# Editing an antibody Fv against a RelE/ParE family toxin

The target is a type II toxin-antitoxin system RelE/ParE family toxin from Flavobacteriales: MVERLEIAYSRKFVHSLDSQLNILFREGILNRIDRAEEMVGEVYEFIENNLDKAVDTPEKVHVAEKKYLRYMVNDKITWFFFFKQEVGKVIMNHVLNNQSPDFSEL

The starting antibody Fv is: VH: EVKLVESGGGLVQPGGSRKLSCAASGFTFSKYSMAWVRQAPGKGPEWVAFILYTGTVKYYADTVTGRFTISRENAKNTLYLEMSSLRSEDTAMYYCARVSLTEVSPYDLNYWGQGTSVTVSS VL: DVVMTQTPLSLPVSLGDQASISCRSSQSLVQTFLSSLPHWYLQKPGQSPKLLIYKVSNRFSGVPDRFSGSGSGTDFTLKISRVEAEDLGVYFCSQFHYYGYTFGGGTKLEIK

Structure prediction before any mutation:
């Protein structure tokens, strides 16, 4: 059973989420702001309900965060939510996708 | 017609607490993100807090972080601002405002309430 | 954070004049899903602010066509082609940036 942790979202997380939403726009997956806001809400709900499914970040992945959550956007696009854990709290810090060879095995 | 009505203001002593309400009508409240904006006498507007349409994600200006809490009850069409540890610099007219959904990334505050005044004075 | 700087602070006009109000951002603005191009508001005496122009140049519902907006990058302008008495008040530019808002300091449009 996962302990209850306070979850904080950094400015870097929000910036990287914005970058990922714009990628979905260029891919034709996302074309409306109300759908983007709905997806953002789904992402936050997923993080809050699935923190117990986090795994250790492999050393070959060039991020400082020691843990991540895997989120399937669709059959081709997966997002990774990288976070660090402090006493009693988690800081969501980075959103990346599976377009890098370093992330293809995650 | 879109209507936003703030209430709960008044005179409060430094260090005190106050809970503001914003009653919404004329639109589907649960579809819209909302914000609180305040305006001190003789000054321009200052954003205070943002809440996503679901109520799950909240953002605060640095000046109020840790002291104010934004919340909403979608079933009651009501937005709230809980204020604690109030200081003289929190004296302002407090407005609730609706965030636009009509175009890619507009986020304009397309409707504002009339405001409720909070005065922090000893 | 993005800082919005308005000029002039006060703009005295005669009725029927053209008026031009400038808003400059501290960094170049590009629209993304979580960062907007600027909006313009009018606050008449004793009233709350009201939206005039969203996303640089789009007039909000009910806003007369004598109001127009333009600009890109760091420089944005609101123009009023023929000032009427009901246009008097304080004009603010504003920008949404990663779930926060910044406002310019305001420009008071007033009669000479």
């Amino acid at each position: 059973m996962v302990e209850r942790l306070e979850i904080a979202y950094s400015r870097k997380f929000v910036h990287s989420l914005d970058s990922q939403l714009n990628i979905l726009f260029r891919e034709g997956i996302l074309n409306r702001i109300d759908r983007a806001e709905e997806m953002v809400g789904e992402v936050y709900e997923f993080i809050e309900n699935n923190l117990d499914k986090a795994v250790d970040t492999p050393e070959k992945v060039h991020v400082a965060e020691k843990k991540y959550l895997r989120y399937m956007v669709n059959d081709k696009i997966t997002w990774f939510f990288f976070f660090k854990q402090e006493v009693g709290k988690v800081i969501m810090n980075h959103v990346l996708n599976n377009q890098s060879p370093d992330f293809s095995e995650l | 017609e879109v209507k936003l009505v703030e209430s709960g203001g008044g005179l409060v002593q430094p260090g005190g607490s106050r809970k503001l309400s914003c009653a919404a009508s004329g639109f589907t409240f649960s579809k819209y993100s909302m914000a609180w904006v305040r305006q001190a006498p003789g000054k321009g507007p200052e954003w205070v807090a943002f809440i996503l349409y679901t109520g799950t994600v909240k953002y605060y200006a640095d000046t109020v972080t840790g002291r104010f809490t934004i919340s909403r009850e979608n079933a009651k069409n009501t937005l709230y601002l809980e204020m604690s540890s109030l200081r003289s610099e929190d004296t302002a007219m407090y407005y609730c405002a609706r965030v636009s959904l009509t175009e890619v990334s507009p986020y304009d505050l397309n409707y504002w309430g009339q405001g409720t005044s909070v005065t922090v004075s000893s | 954070d993005v800082v919005m700087t308005q000029t002039p602070l006060s703009l005295p006009v005669s009725l029927g004049d053209q008026a031009s109000i400038s808003c400059r951002s501290s960094q170049s603005l590009v629209q993304t899903f979580l960062s907007s191009l600027p909006h313009w508001y009018l606050q008449k005496p004793g009233q709350s602010p009201k939206l005039l122009i969203y996303k640089v140049s789009n007039r909000f519902s009910g806003v007369p066509d004598r109001f127009s907006g333009s600009g890109s990058g760091t420089d944005f302008t609101l123009k009023i082609s023929r000032v009427e008495a009901e246009d008097l008040g304080v004009y603010f530019c504003s920008q949404f940036h990663y779930y926060g808002y910044t406002f310019g300091g305001g420009t008071k449009l007033e009669i000479k």

The site is mostly helical, mixing hydrophobic target residues (V14, L21, F25, I33, Y44) with charged ones (R11, D18, E37). Numbering runs sequentially along each chain. All structures and binding outcomes here are computational predictions, and none comes from an assay. Each round edits the parent sequence, meaning the best design so far.

## The aromatic contacts and their neighbours

Round 1 is heavy-chain Y to R at position 59, and as a result predicted affinity is lost. This CDR-H2 tyrosine rests against target V14 and hydrogen bonds to target Y44. Arginine may suit that surface poorly, but the variant cannot be placed reliably, so its contacts are unknown.

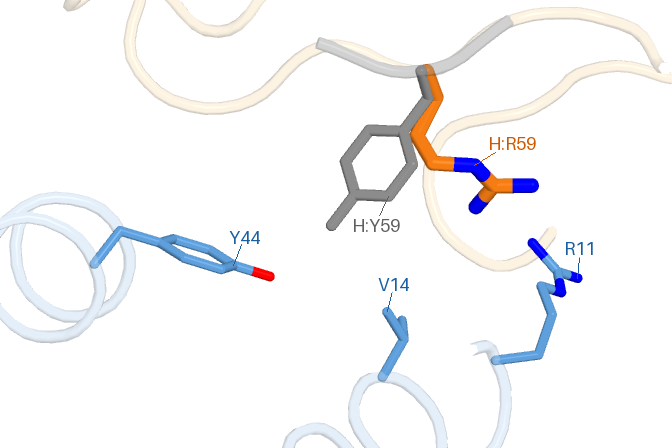
Heavy-chain Y to R at position 59, overlaid on the parent pose, with the old side chain gray, the new one orange and target R11, V14 and Y44 blue. The close-ups each come from a single predicted structure, whose polar contacts are dashed; only those that persist from model to model count as bonds in the text.

Round 2 introduces light-chain F to Y at position 33 and Y to N at position 98, and the Fv becomes a weaker binder in the prediction. Light-chain F33 sits among target L21, N22, F25, L30 and A36, where a hydroxyl may be costly to bury. Light-chain Y98 covers target V14, H15 and D18 and hydrogen bonds to D18, a span asparagine probably cannot match. No dependable pose emerges, and either edit could be responsible.

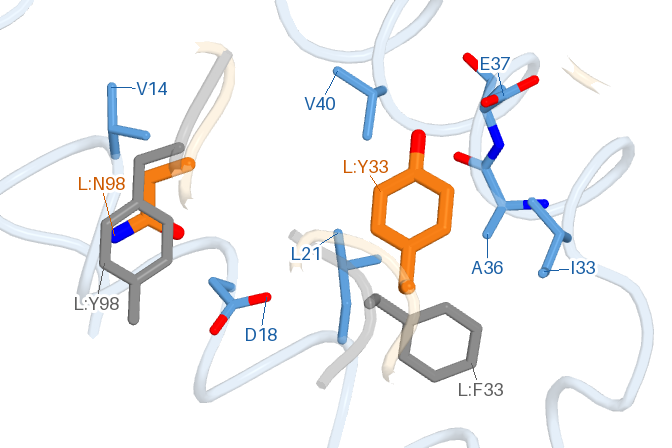
Light-chain F to Y at position 33 and Y to N at position 98, with target V14, D18, L21 and A36.

Round 3 pairs heavy-chain Y to T at position 53 with light-chain L to H at position 34, and likely loses to the parent sequence on predicted binding. The tyrosine lies against target E37, and the leucine against target D18 and L21. Both edits give up nonpolar surface, a plausible cost, though the new binding geometry is uncertain.

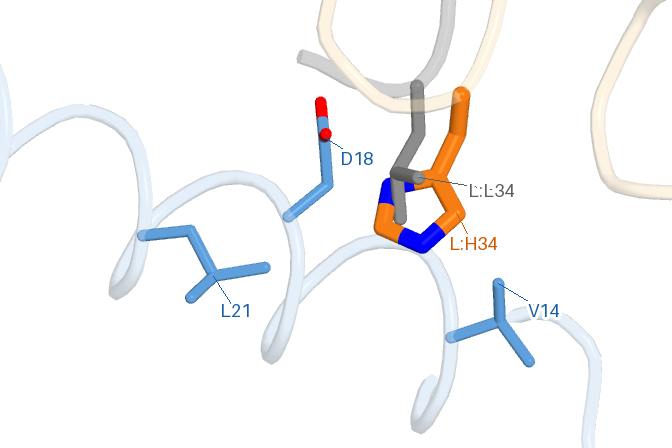
Light-chain L to H at position 34, with target V14, D18 and L21.

Round 4 is heavy-chain L to N at position 52 with light-chain Y to W at position 99: a worse predicted binder. The leucine only grazes target E37 and G41, while the tyrosine contacts target V14. Without a trustworthy pose, lost hydrophobicity and crowding by the larger ring both remain possible.

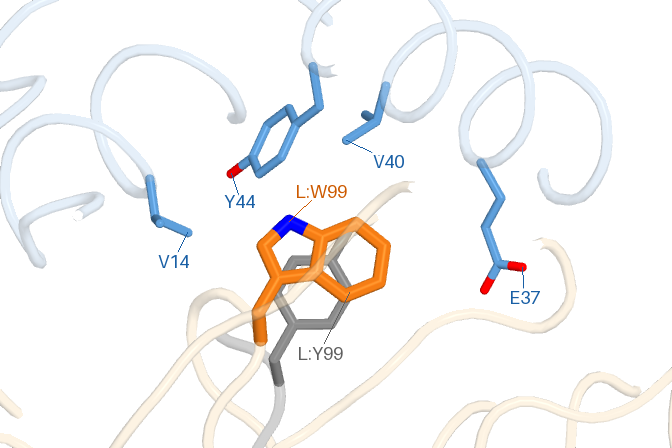
Light-chain Y to W at position 99, with target V14, E37, V40 and Y44.

Round 5 combines heavy-chain Y to E at position 53 with light-chain L to Y at position 34. In silico, affinity declines relative to the parent sequence. Glutamate could repel target E37, and tyrosine may fit beside target L21 less well than leucine. The variant has no well-defined placement to check either idea against.

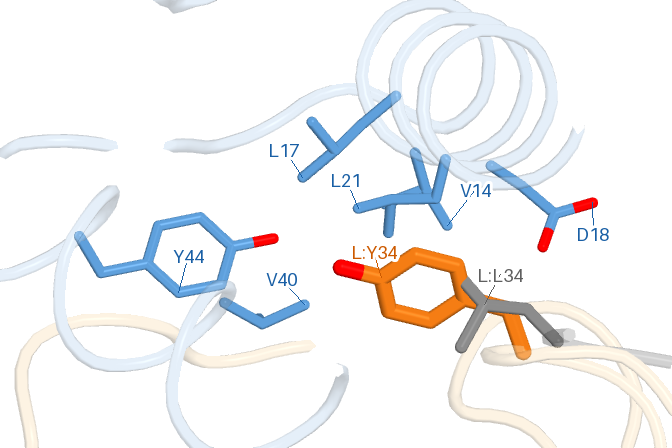
Light-chain L to Y at position 34, with target L17, D18, L21 and V40.

Round 6 makes heavy-chain Y to I at position 59 and Y to W at position 107, and modelled affinity is lost. Heavy-chain Y107 only brushes target E37, and the new contacts are unresolved. Like arginine earlier, isoleucine removes the ring and hydroxyl that meet target V14 and Y44, which suggests position 59 prefers tyrosine, although this edit is not isolated.

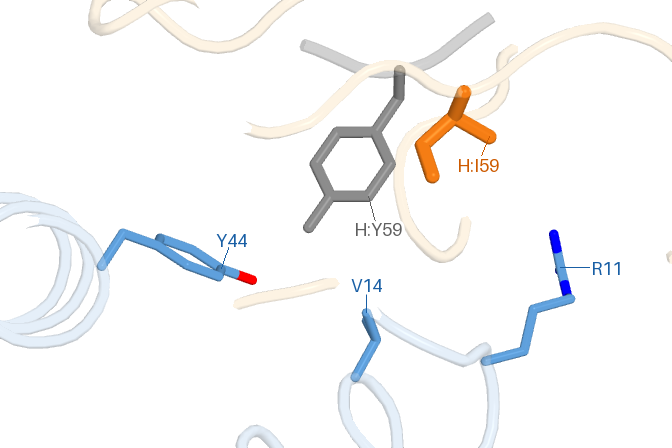
Heavy-chain Y to I at position 59, with target R11, V14 and Y44.

## CDR-H2 and CDR-H3

Round 7 introduces heavy-chain V to P at position 57 and E to M at position 103, and the Fv becomes a far tighter predicted binder. Proline keeps valine's contact with target Y44 and adds target Y9. Methionine settles against target I33, which glutamate hardly reaches. Trading a charge for a nonpolar chain makes sense beside isoleucine, and proline may stiffen its loop, but the credit cannot be divided. Both edits enter the parent sequence.

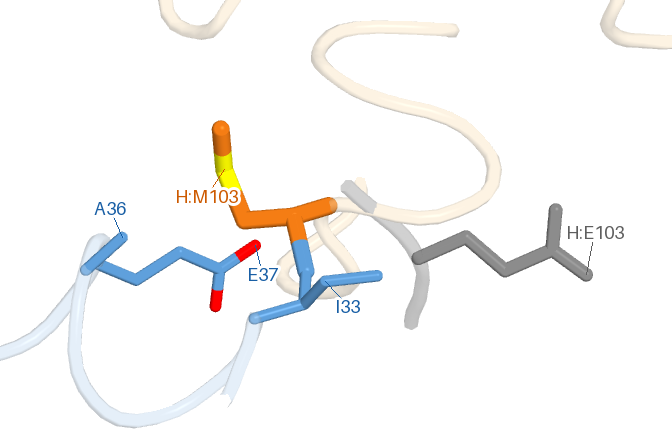
Heavy-chain E to M at position 103, with the parent overlaid on the new pose, beside target I33, A36 and E37.

Round 8, heavy-chain Y to G at position 53 with M to L at position 103, likely loses on computed binding, and by a wide margin. Leucine still meets target I33, while glycine gives up tyrosine's glancing contacts with target E37, E38 and G41. Contacts even appear elsewhere, at target E37 and V40, so the contacts do not explain so large a loss. A floppier loop or a poorer fit of branched leucine might.

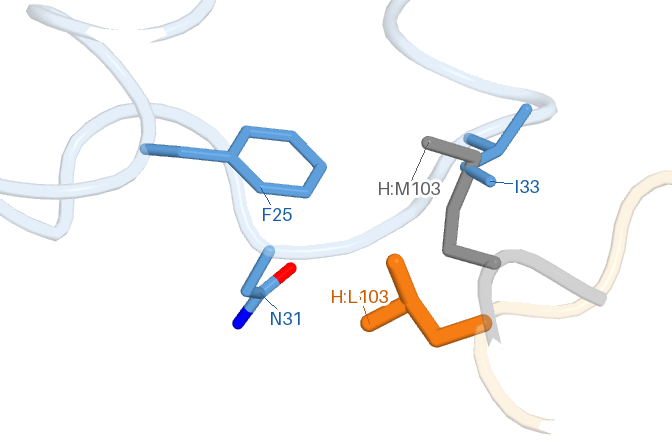
Heavy-chain M to L at position 103, with the parent overlaid on the new pose, beside target F25, N31 and I33.

## The edge of CDR-L3

Round 9 is light-chain G to E at position 100: a better predicted binder. Glycine has no lasting contact, whereas glutamate forms a salt bridge with target R11, the probable source of the gain. Elsewhere, heavy-chain L52 and Y53 engage target E38, Y53 also reaches target D34, and heavy-chain P57 leaves target Y44. The edit is carried forward.

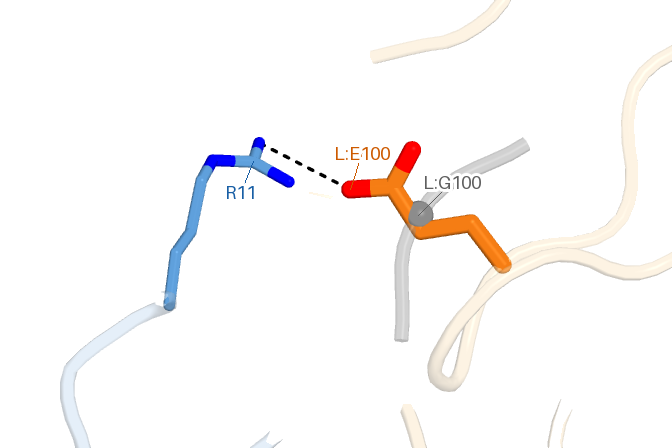
Light-chain G to E at position 100, with target R11.

## Loop positions around the contact surface

Round 10 is heavy-chain L to I at position 109, and in silico affinity falls below that of the parent sequence. Neither residue holds a target contact, yet the pose shifts. Heavy-chain L52 trades target E37 and E38 for Y44, so branching nearer the backbone may act indirectly, by reshaping CDR-H3.

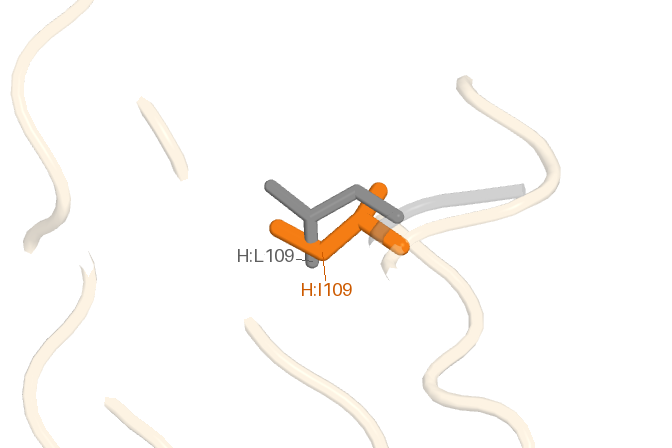
Heavy-chain L to I at position 109, with the parent overlaid on the new pose.

Round 11 makes heavy-chain Y to S at position 32 and light-chain L to G at position 37, which together cost predicted affinity. Neither position steadily touches the target before or after. The Fv shifts again, pulling heavy-chain L52 off target E37 and E38, perhaps because a loop loses internal support.

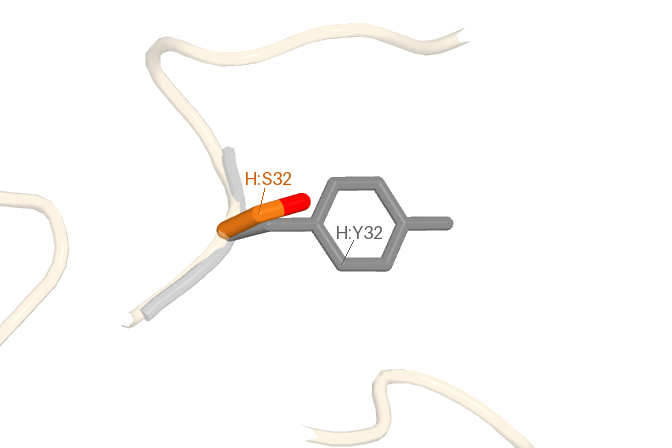
Heavy-chain Y to S at position 32, with the parent overlaid on the new pose.

In round 12, once heavy-chain T to S at position 102 and light-chain L to G at position 37 are introduced, the Fv is expected to bind more weakly. Threonine skims target I33, serine skims I33 and E37, and position 37 stays out of steady contact. The pose moves, with the same losses at heavy-chain L52. The glycine shared with round 11 is a reasonable suspect, but is not tested alone.

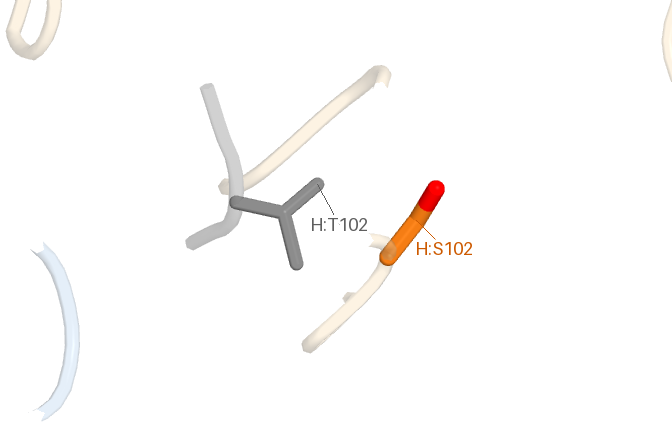
Heavy-chain T to S at position 102, with the parent overlaid on the new pose.

Round 13, light-chain S to T at position 36, likely loses heavily to the parent sequence on modelled binding. Neither side chain has a stable target contact. Heavy-chain L52 and Y53 lose contacts around target D34 and E38, while heavy-chain P57 and Y59 pick up target Y44. That exchange hardly explains the size of the drop, though the added methyl might crowd CDR-L1.

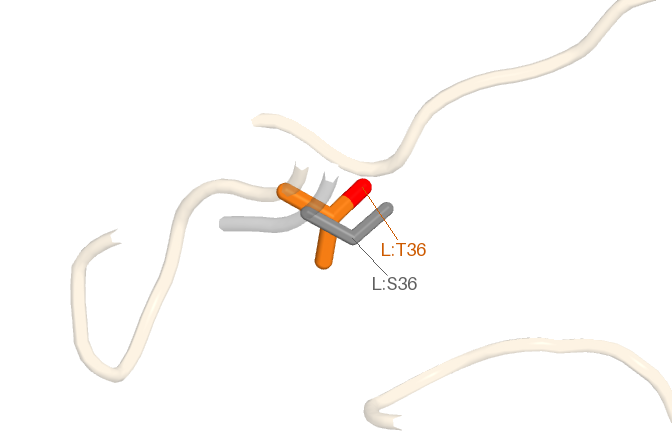
Light-chain S to T at position 36.

Round 14 is heavy-chain Y to S at position 32 with light-chain Y to W at position 101: a better binder by prediction. Neither position engages the target steadily, so contacts offer no explanation. The serine also appears in round 11, so it can accompany either a gain or a loss. Both edits join the parent sequence.

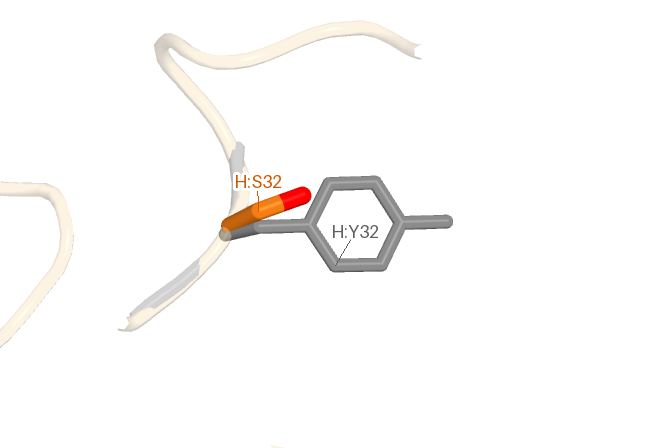
Heavy-chain Y to S at position 32.

## CDR-L3 and CDR-H2 near target V40

Round 15 is light-chain Y to Q at position 99, and in silico affinity improves over the parent sequence. Glutamine gives up target V40 but keeps the contacts with target V14 and Y44, including the hydrogen bond to Y44. Light-chain T32 gains packing against target D18, while heavy-chain Y53 leaves target D34. A slimmer hydrogen-bonding side chain may fit more easily here, consistent with the tryptophan result in round 4. The edit is kept.

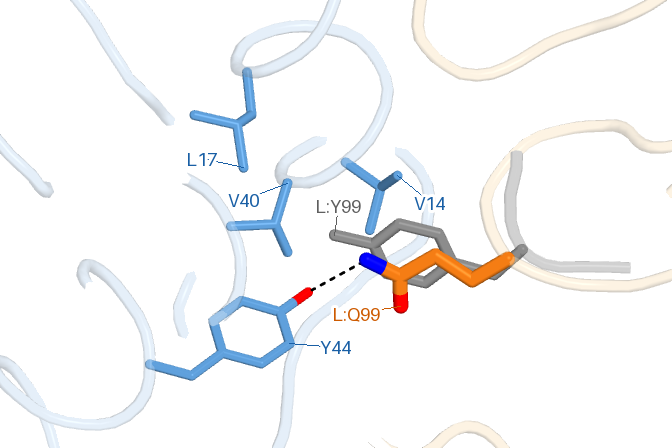
Light-chain Y to Q at position 99, with target V14, L17, V40 and Y44.

Round 16 makes heavy-chain P to N at position 57 and light-chain E to W at position 100, and predicted affinity is neither clearly gained nor lost. Asparagine replaces proline's packing against target V40 and G41 with hydrogen bonds to the side chain and backbone of target E37. Tryptophan forfeits the salt bridge to target R11 and finds no steady partner. The effects may cancel, and the parent sequence stays.

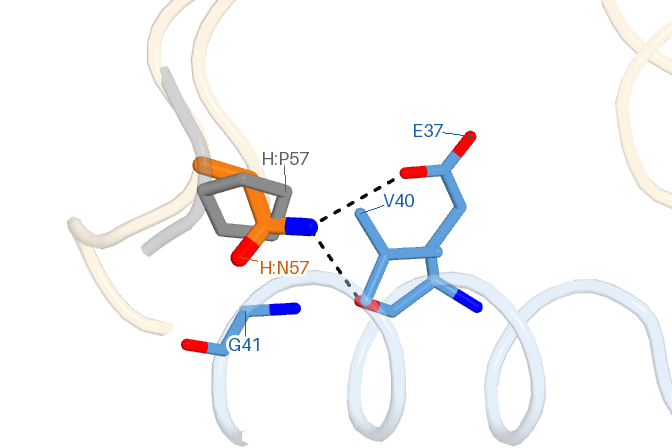
Heavy-chain P to N at position 57, with target E37, V40 and G41.

## The whole interface

The best design comes from round 15 and is predicted to bind far better than the start. Its heavy-chain edits are Y to S at position 32, V to P at position 57 and E to M at position 103. Its light-chain edits are Y to Q at position 99, G to E at position 100 and Y to W at position 101.

Its sequence is: VH: EVKLVESGGGLVQPGGSRKLSCAASGFTFSKSSMAWVRQAPGKGPEWVAFILYTGTPKYYADTVTGRFTISRENAKNTLYLEMSSLRSEDTAMYYCARVSLTMVSPYDLNYWGQGTSVTVSS VL: DVVMTQTPLSLPVSLGDQASISCRSSQSLVQTFLSSLPHWYLQKPGQSPKLLIYKVSNRFSGVPDRFSGSGSGTDFTLKISRVEAEDLGVYFCSQFHYQEWTFGGGTKLEIK

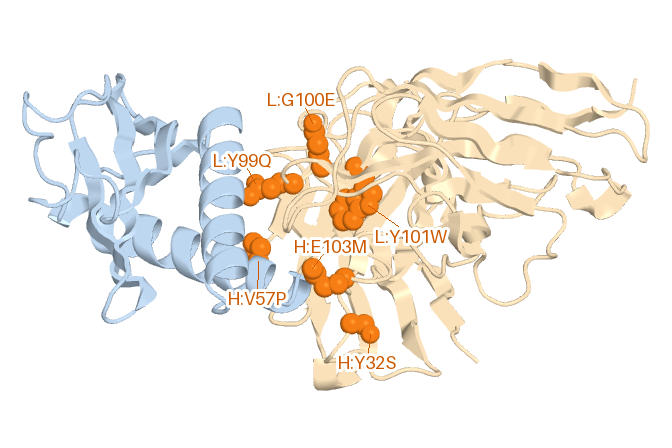
The final complex, with the target pale blue, the binder pale orange and side chains that differ from the start as orange spheres.

In this confidently modelled interface, the predictions favor hydrophobic light-chain F33 and L34 around target L21, with their backbones and light-chain T32 and Y98 hydrogen bonding to target D18. They also favor a slim polar residue at light-chain position 99 facing target Y44, and an acid at position 100, which joins light-chain D1 in pairing with target R11.

On the heavy-chain side, they favor nonpolar cover for target I33 from L101, M103, P106 and Y107. Heavy-chain tyrosines supply hydrogen bonds to the target's acids, Y59 and Y107 to E37 and Y53 to E38, with L52 and P57 packing alongside.

The predictions argue against the replacements tried at heavy-chain positions 53 and 59 and light-chain positions 33, 34 and 98, though most come paired with another edit. They also argue for avoiding beta-branched residues at light-chain position 36 and heavy-chain position 109, where conservative-looking edits lower computed affinity without any steady contact with the target.